# Reading a nanobody interface with a DUF4286 family protein

The target is a bacterial DUF4286 family protein.

Target sequence: MVFYEVSVEVRADLATAFEQYMRDKHLPEIMATGCFVAIRFDQATETLYRTCYQAETLEDYDRYLSEHAADMRFDFMQHFPEGCTPSRLVFNELFTLKRVEKTDEKFF

Starting nanobody, numbered sequentially along the chain: QVQLQESGGGLVQAGGSLRLSCAASGNTKNIHLMGWYRQAPGKEREFVAAISREGYTNYADSVKGRFTISRDNAKNTVYLQMNSLKPEDTAVYYCASRGRRYWGQGTQVTVSS

Predicted complex (target, then binder):
Amino acid sequence: MVFYEVSVEVRADLATAFEQYMRDKHLPEIMATGCFVAIRFDQATETLYRTCYQAETLEDYDRYLSEHAADMRFDFMQHFPEGCTPSRLVFNELFTLKRVEKTDEKFF
Amino acid sequence: QVQLQESGGGLVQAGGSLRLSCAASGNTKNIHLMGWYRQAPGKEREFVAAISREGYTNYADSVKGRFTISRDNAKNTVYLQMNSLKPEDTAVYYCASRGRRYWGQGTQVTVSS
Repeated sequence: MVFYEVSVEVRADLATAFEQYMRDKHLPEIMATGCFVAIRFDQATETLYRTCYQAETLEDYDRYLSEHAADMRFDFMQHFPEGCTPSRLVFNELFTLKRVEKTDEKFF
Repeated sequence: QVQLQESGGGLVQAGGSLRLSCAASGNTKNIHLMGWYRQAPGKEREFVAAISREGYTNYADSVKGRFTISRDNAKNTVYLQMNSLKPEDTAVYYCASRGRRYWGQGTQVTVSS
């Protein structure tokens, strides 16, 4: 898995509009590219947001960069020409641990 | 550079179906993602569905299971099959190229109760 993480500091008066844009337009359109198997949108404070895009492979992430990223960034800048400060990191998954779910016991 | 022409809108009773078409012409080489959007009177334009050149899709929650987006790359045409239509689906429907910001003129869909 490759995780593409975008953190955005948003000017306080733009936060509601930013959330609505991300929920209703930007993230649904990015999901439709097929480059990511999952997208998670998180909030840390009233003005700090993070989107984590999960790509199955590095090739899927590279396809997003080559075919879609410029257009998506252009659309974002058209809606928020100022007041949003993004930072970006890309992570390769090393491992993951999950809690084992309880299972029904069988008495036979 | 890119012209988008919608067709297929109309008046239909609740529970009915319509199929919208969007034909793209001009310089279509850089069109990777195509989408359908709608705008009801007094509301903002909202996302309905999008499709990539490879056939990946995504839908707004309000239309999942009822609407199907499809694409014929040879014809540069995108379709929206709308089934189980509801009065709240009434809107002007727009086709758009996400990467180029090209929009069609829109086609009216009216769903009567």

Every structure here is predicted, and every outcome comes from comparing computed interfaces rather than from measurement.

## Trial 1: Leu33 to Ile

Replacing Leu33 with Ile in CDR1 of the starting nanobody, our first reference, makes the modelled interface deteriorate sharply. Leucine rests against the target's helical residues Glu29, Ala32 and Thr33, whereas the variant has no reliable placement on the target. Isoleucine is equally hydrophobic but branches closer to the backbone, so shape probably matters here.

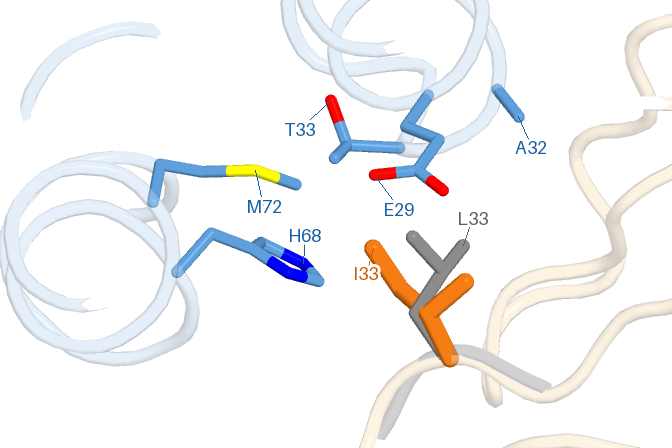
Nanobody Leu33 to Ile, overlaid on the reference pose near target Glu29, Ala32 and Thr33, with the old side chain gray, the new one orange and target residues blue. In every panel, a dashed line is a polar contact in that particular model; the description keeps to bonds found in a majority of the models.

## Trial 2: Leu33 to Lys

With Lys in place of the nanobody's Leu33, the modelled interface deteriorates severely. Lysine could in principle pair with target Glu29, but no dependable complex emerges. A flexible, charged chain seems a poor substitute for leucine's compact fit against target Ala32 and Thr33.

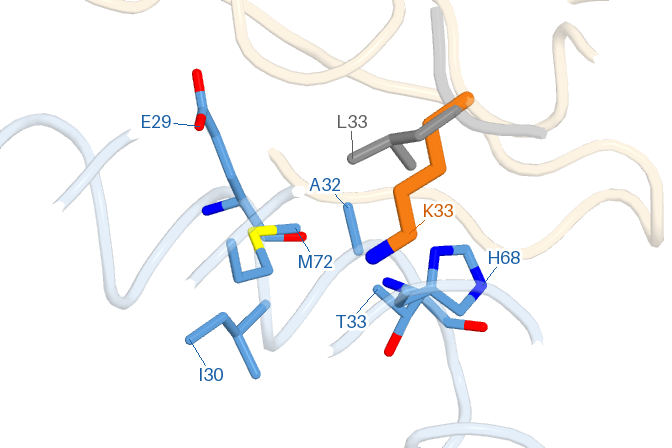
Leu33 to Lys, overlaid on the reference pose near target Glu29, Ala32 and Thr33.

## Trial 3: Asn58 to Phe

Changing Asn58 to Phe in CDR2 brings a large deterioration of the modelled interface. Asparagine hydrogen-bonds to the backbone of target Pro28 and lies against target Met31 and Ala32. Phenylalanine's bulky ring cannot make that bond, which may be why the variant's position is uncertain.

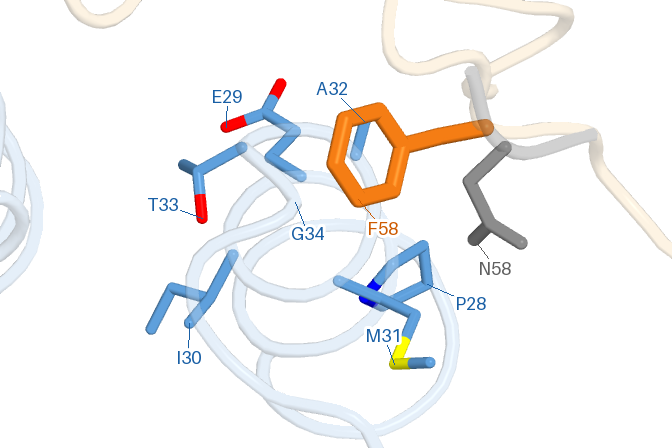
Asn58 to Phe, overlaid on the reference pose near target Pro28, Met31 and Ala32.

## Trial 4: Leu33 to Arg

The modelled interface deteriorates greatly when the nanobody's Leu33 becomes Arg. No trustworthy arrangement replaces the leucine contacts. As with lysine, any attraction to target Glu29 apparently fails to make up for losing a close nonpolar fit.

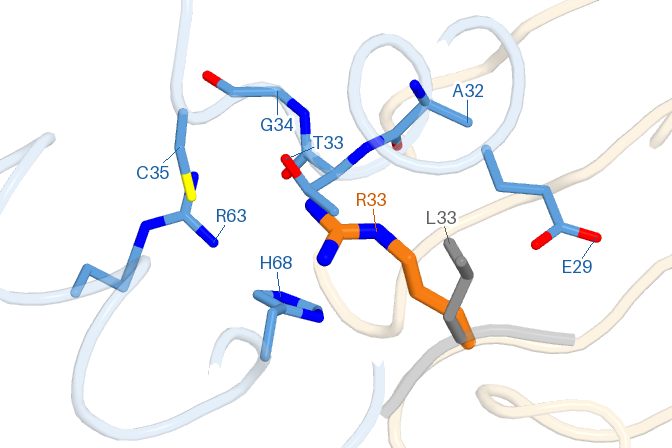
Leu33 to Arg, overlaid on the reference pose near target Glu29, Ala32, Thr33 and Arg63.

## Trial 5: Tyr56 to Lys

Tyr56 to Lys, in CDR2, causes the modelled interface to deteriorate steeply. Tyrosine covers target Thr33 and Gly34, where a helix gives way to a loop. Glycine leaves backbone exposed, which suits a flat ring. Lysine probably cannot cover it as well, and the variant is not docked convincingly.

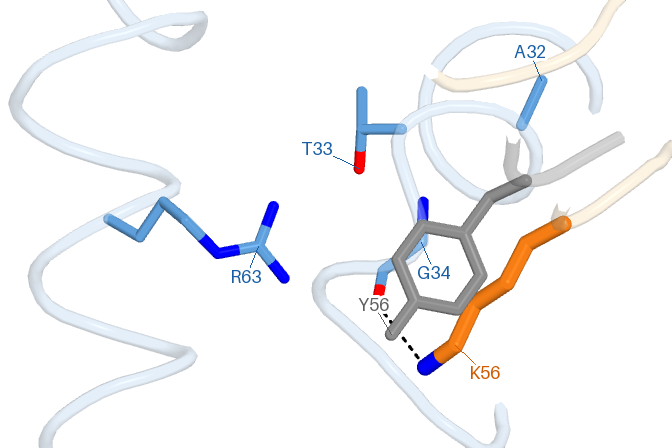
Tyr56 to Lys, with target Ala32, Thr33, Gly34 and Arg63.

## Trial 6: Glu54 to Asp

Shortening Glu54 to Asp in CDR2 makes the modelled interface deteriorate. Glutamate forms a salt bridge with target Arg63 but sits near the like-charged target Glu67. Aspartate keeps the bridge and avoids that close approach, while nanobody Arg100 gains contact with target Glu29. These changes look helpful, so the contacts do not explain the result.

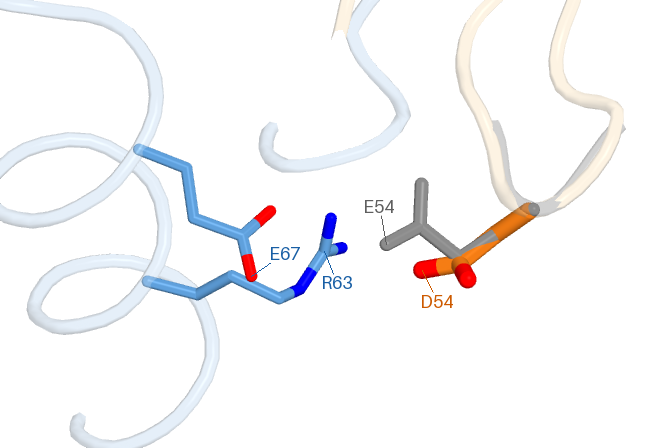
Glu54 to Asp, with target Arg63 and Glu67.

## Trial 7: Leu33 to Gln

When Gln takes the place of nanobody Leu33, the modelled interface deteriorates heavily. The prediction cannot settle on a complex. Glutamine is uncharged and near leucine in size, so charge alone is unlikely to explain the losses here. Its polar amide presumably suits the surface around target Ala32 and Thr33 poorly.

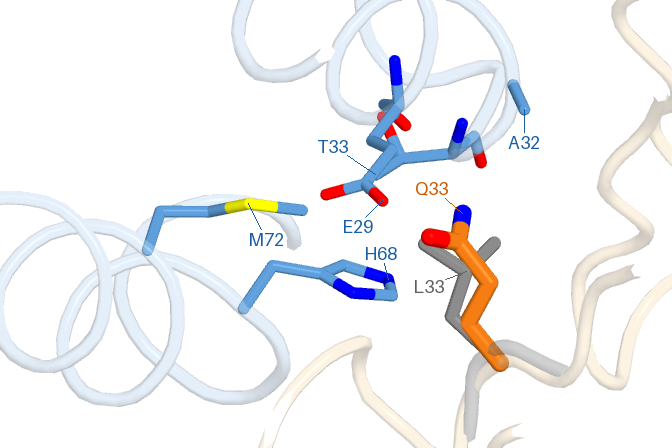
Leu33 to Gln, overlaid on the reference pose near target Glu29, Ala32 and Thr33.

## Trial 8: Asn58 to Thr

Replacing the nanobody's Asn58 with Thr leads to a major deterioration of the modelled interface. The variant has no well-defined position. Threonine can donate a hydrogen bond, but its hydroxyl sits on a shorter, branched side chain and may not reach the backbone of target Pro28.

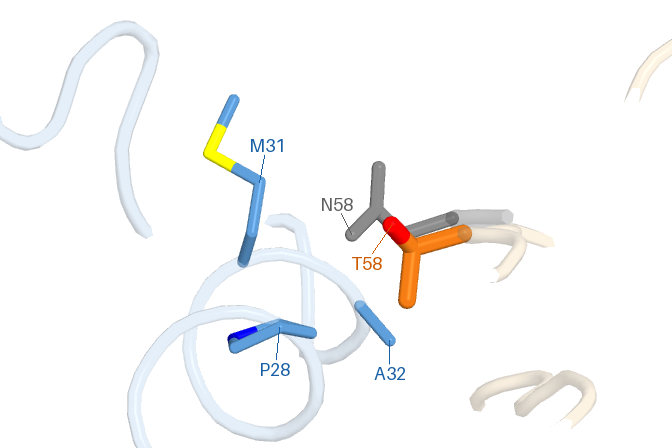
Asn58 to Thr, with target Pro28, Met31 and Ala32.

## Trial 9: Asn58 to Glu

With nanobody Asn58 changed to Glu, the modelled interface again deteriorates sharply. No credible complex is found. Proline's backbone offers a carbonyl oxygen but no NH, so target Pro28 needs a hydrogen-bond donor. Asparagine's amide is one and a charged carboxylate is not, a likely reason for the loss.

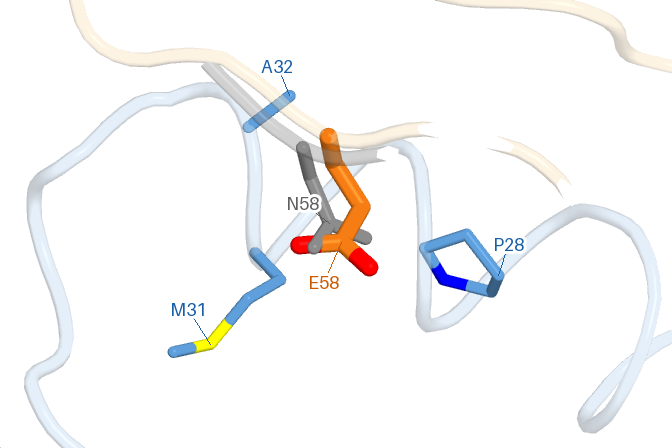
Asn58 to Glu, with target Pro28, Met31 and Ala32.

## Trial 10: Arg98 to Leu

The modelled interface deteriorates on replacing Arg98 with Leu in CDR3. Arginine forms salt bridges with target Glu29 and Asp75, hydrogen-bonds to target His26 and touches target Met72, though it lies near the positive target Lys25. Of these, leucine keeps only a contact with Glu29.

Nanobody Tyr37 and Phe47 also stop packing against target Glu29. Nanobody Arg100 gains a salt bridge with target Asp71, and nanobody Arg101 reaches target Gln78, but this evidently does not compensate. The acidic surface seems to favor a positive side chain at position 98.

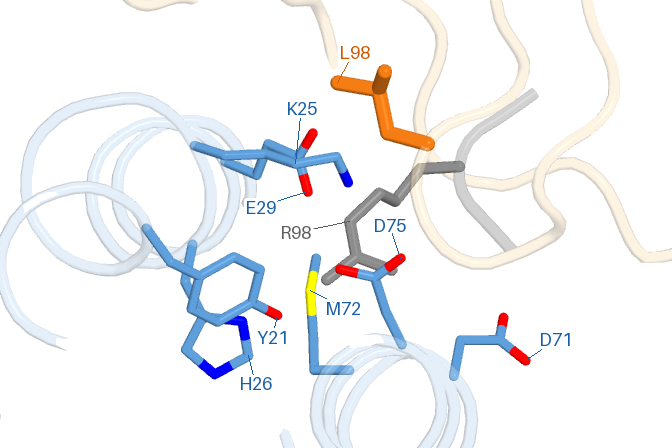
Arg98 to Leu, with target Lys25, His26, Glu29, Met72 and Asp75.

## Trial 11: His32 to Asp

His32 to Asp, in CDR1, makes the modelled interface deteriorate severely. The histidine ring lies against target Glu67, while the variant cannot be placed with confidence. Aspartate removes the ring and would put a negative charge beside another, and either could be responsible.

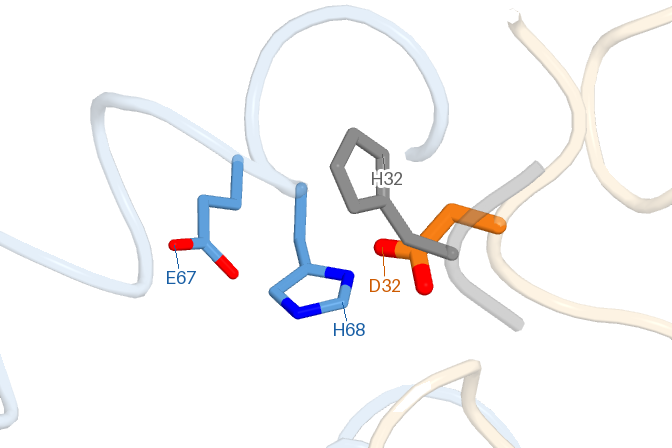
His32 to Asp, with target Glu67 and His68.

## Trial 12: His32 to Tyr

When the nanobody's His32 becomes Tyr, the modelled interface improves greatly. Tyrosine keeps the contact with target Glu67, and nanobody Arg100 gains one with target Glu29. That second contact also appeared in trial 6, so it is unlikely to be the whole explanation. A broader, uncharged ring may simply lie better along the glutamate side chain. This variant becomes the reference.

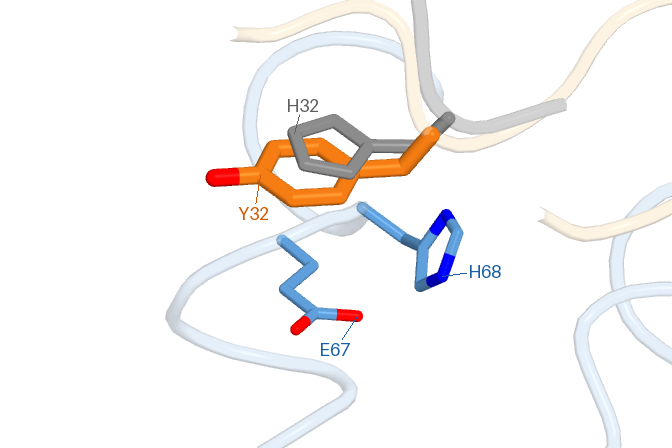
His32 to Tyr, with target Glu67 and His68.

## Trial 13: Tyr56 to Glu

Changing Tyr56 to Glu in the new reference produces a large deterioration of the modelled interface. The ring's cover over target Thr33 and Gly34 is gone, and the docking becomes unreliable. Since both a positive and a negative replacement fare badly, the missing ring is a likelier cause than the sign of the charge.

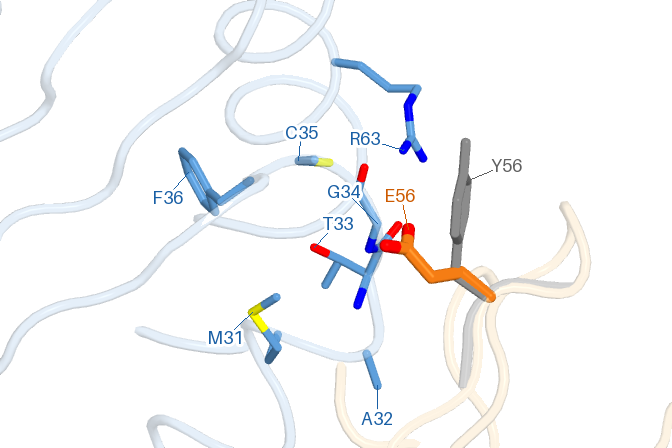
Tyr56 to Glu, overlaid on the reference pose near target Thr33, Gly34 and Arg63.

## Trial 14: Lys29 to Asp

Replacing the nanobody's Lys29 with Asp in CDR1 leaves the modelled interface essentially unchanged. Neither residue touches the target consistently, which probably explains why reversing the charge is tolerated. A salt bridge that nanobody Arg98 makes with target Asp71 in the current reference disappears without evident cost. The reference keeps Lys29.

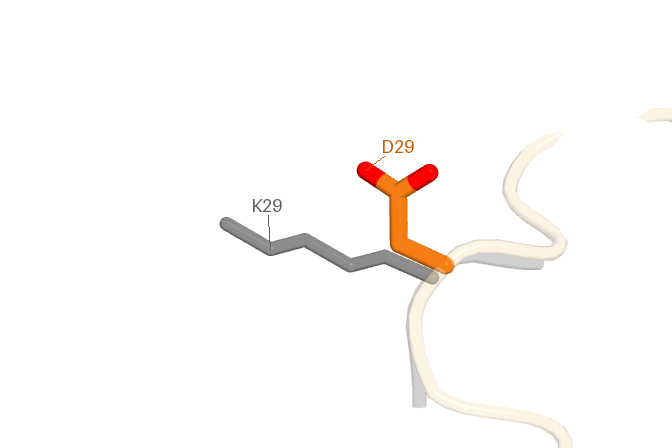
Lys29 to Asp, with no target residue near enough to be drawn.

## Trial 15: Leu33 to Pro

The modelled interface deteriorates steeply with Pro in place of nanobody Leu33. Once more the complex is poorly defined. Proline is nonpolar, but it lacks leucine's reach toward target Glu29, Ala32 and Thr33 and constrains the backbone. Together with isoleucine, it suggests that hydrophobicity needs the proper shape here.

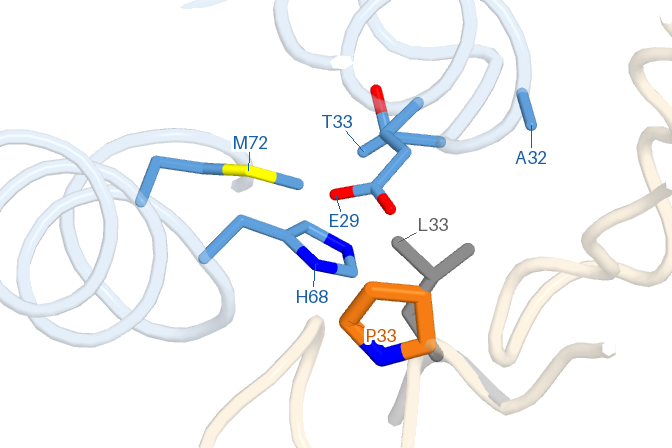
Leu33 to Pro, overlaid on the reference pose near target Glu29, Ala32 and Thr33.

## Trial 16: Arg101 to Phe

Swapping Arg101 for Phe in CDR3 makes the modelled interface deteriorate. In the reference, arginine both lies against target Phe74 and forms a salt bridge with target Asp71. Phenylalanine keeps only the Phe74 contact. Pairing two aromatic rings apparently offers less than a side chain that can pack and pair charges at once.

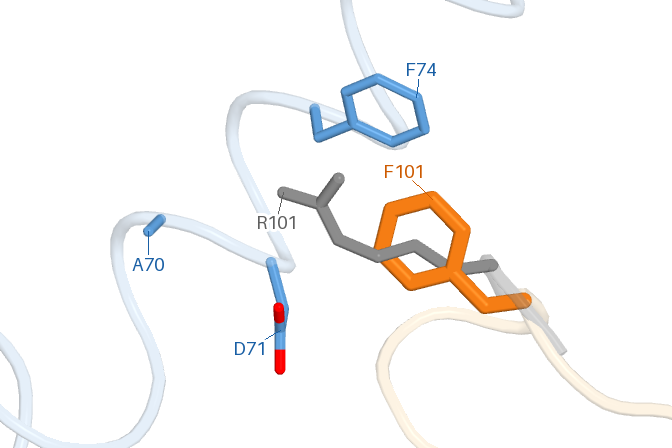
Arg101 to Phe, with target Ala70, Asp71 and Phe74.

## Trial 17: Asn58 to Ile

With Ile replacing nanobody Asn58, the modelled interface deteriorates heavily. The reference asparagine nestles against target Pro28, Met31 and Ala32, a nonpolar patch that might seem to suit isoleucine. Yet no dependable placement results, pointing again to the hydrogen bond with the Pro28 backbone.

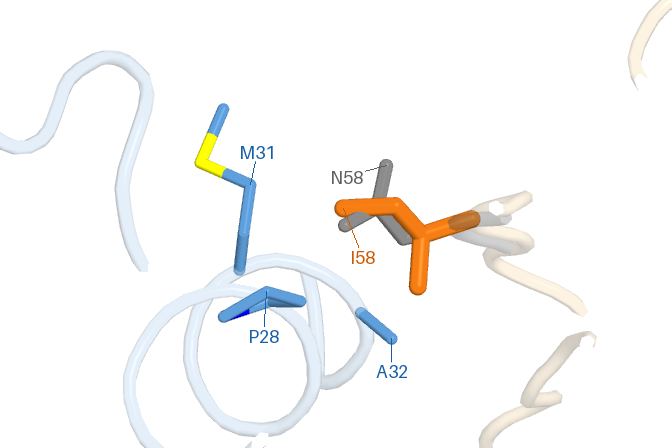
Asn58 to Ile, with target Pro28, Met31 and Ala32.

## Trial 18: Asn58 to Val

Nanobody Asn58 to Val brings a severe deterioration of the modelled interface. Valine is small, yet it too leaves the docking uncertain, so excess bulk is unlikely to be the common problem. What all these replacements lack is asparagine's amide, at a length that reaches target Pro28.

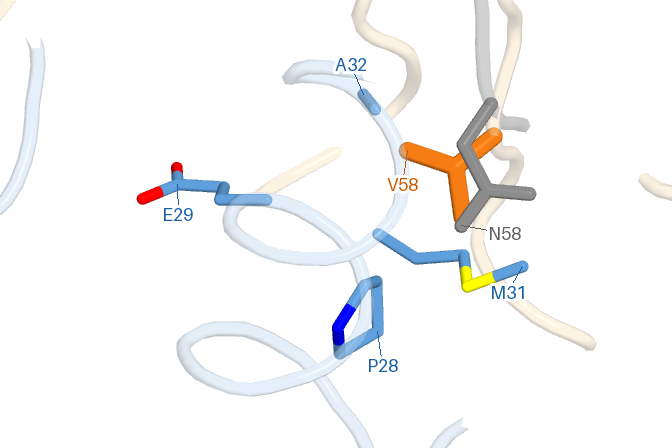
Asn58 to Val, with target Pro28, Glu29, Met31 and Ala32.

## Trial 19: Arg100 to Gly

On replacing Arg100 with Gly in CDR3, the modelled interface improves greatly. In the reference, arginine lies against target Glu29 and Asp75 and forms salt bridges with both, whereas glycine only grazes target Phe74. The contacts alone do not explain a gain. Glycine may let the loop bend more comfortably, or relieve crowding between nanobody Arg98 and Arg101. This variant becomes the reference.

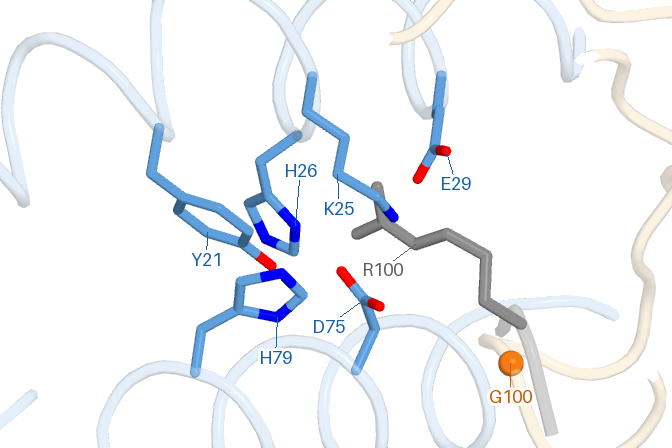
Arg100 to Gly, with target Lys25, His26, Glu29 and Asp75.

## The resulting design

The best design carries His32 to Tyr and Arg100 to Gly. Its modelled interface is confidently predicted and much improved over the start.

Final nanobody: QVQLQESGGGLVQAGGSLRLSCAASGNTKNIYLMGWYRQAPGKEREFVAAISREGYTNYADSVKGRFTISRDNAKNTVYLQMNSLKPEDTAVYYCASRGGRYWGQGTQVTVSS

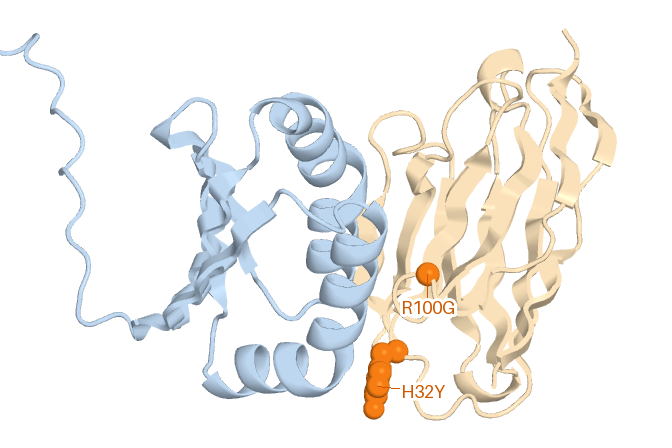
The whole final complex, with the target pale blue, the nanobody pale orange and side chains that differ from the start as orange spheres.

## What this target wants from a binder

The predictions favor a close fit along the target's stretch from Pro28 to Gly34. On the nanobody, that means leucine at 33 against target Glu29, Ala32 and Thr33, asparagine at 58 bonding to the target's Pro28 backbone, and tyrosine at 56 over target Thr33 and Gly34. Every replacement tried at these positions, even a conservative one, is very costly in the model. Nanobody Tyr37 and Phe47 contact target Lys25 and Glu29, and nanobody Ser52 touches target Thr33, though none was varied.

Around this core, the predictions favor nanobody tyrosine at 32 against target Glu67, and glutamate over aspartate at 54 opposite target Arg63. In CDR3 they favor arginines at 98 and 101, both paired with target Asp71 in the final model, with glycine at 100. Nanobody position 29 tolerates a charge reversal.

The predictions argue against an acid at nanobody position 32, a charged chain in place of the ring at 56, and the hydrophobic substitutes tried at 98 and 101. They also argue against judging a design by its salt bridges alone, since one of the large improvements comes from removing a side chain that makes them.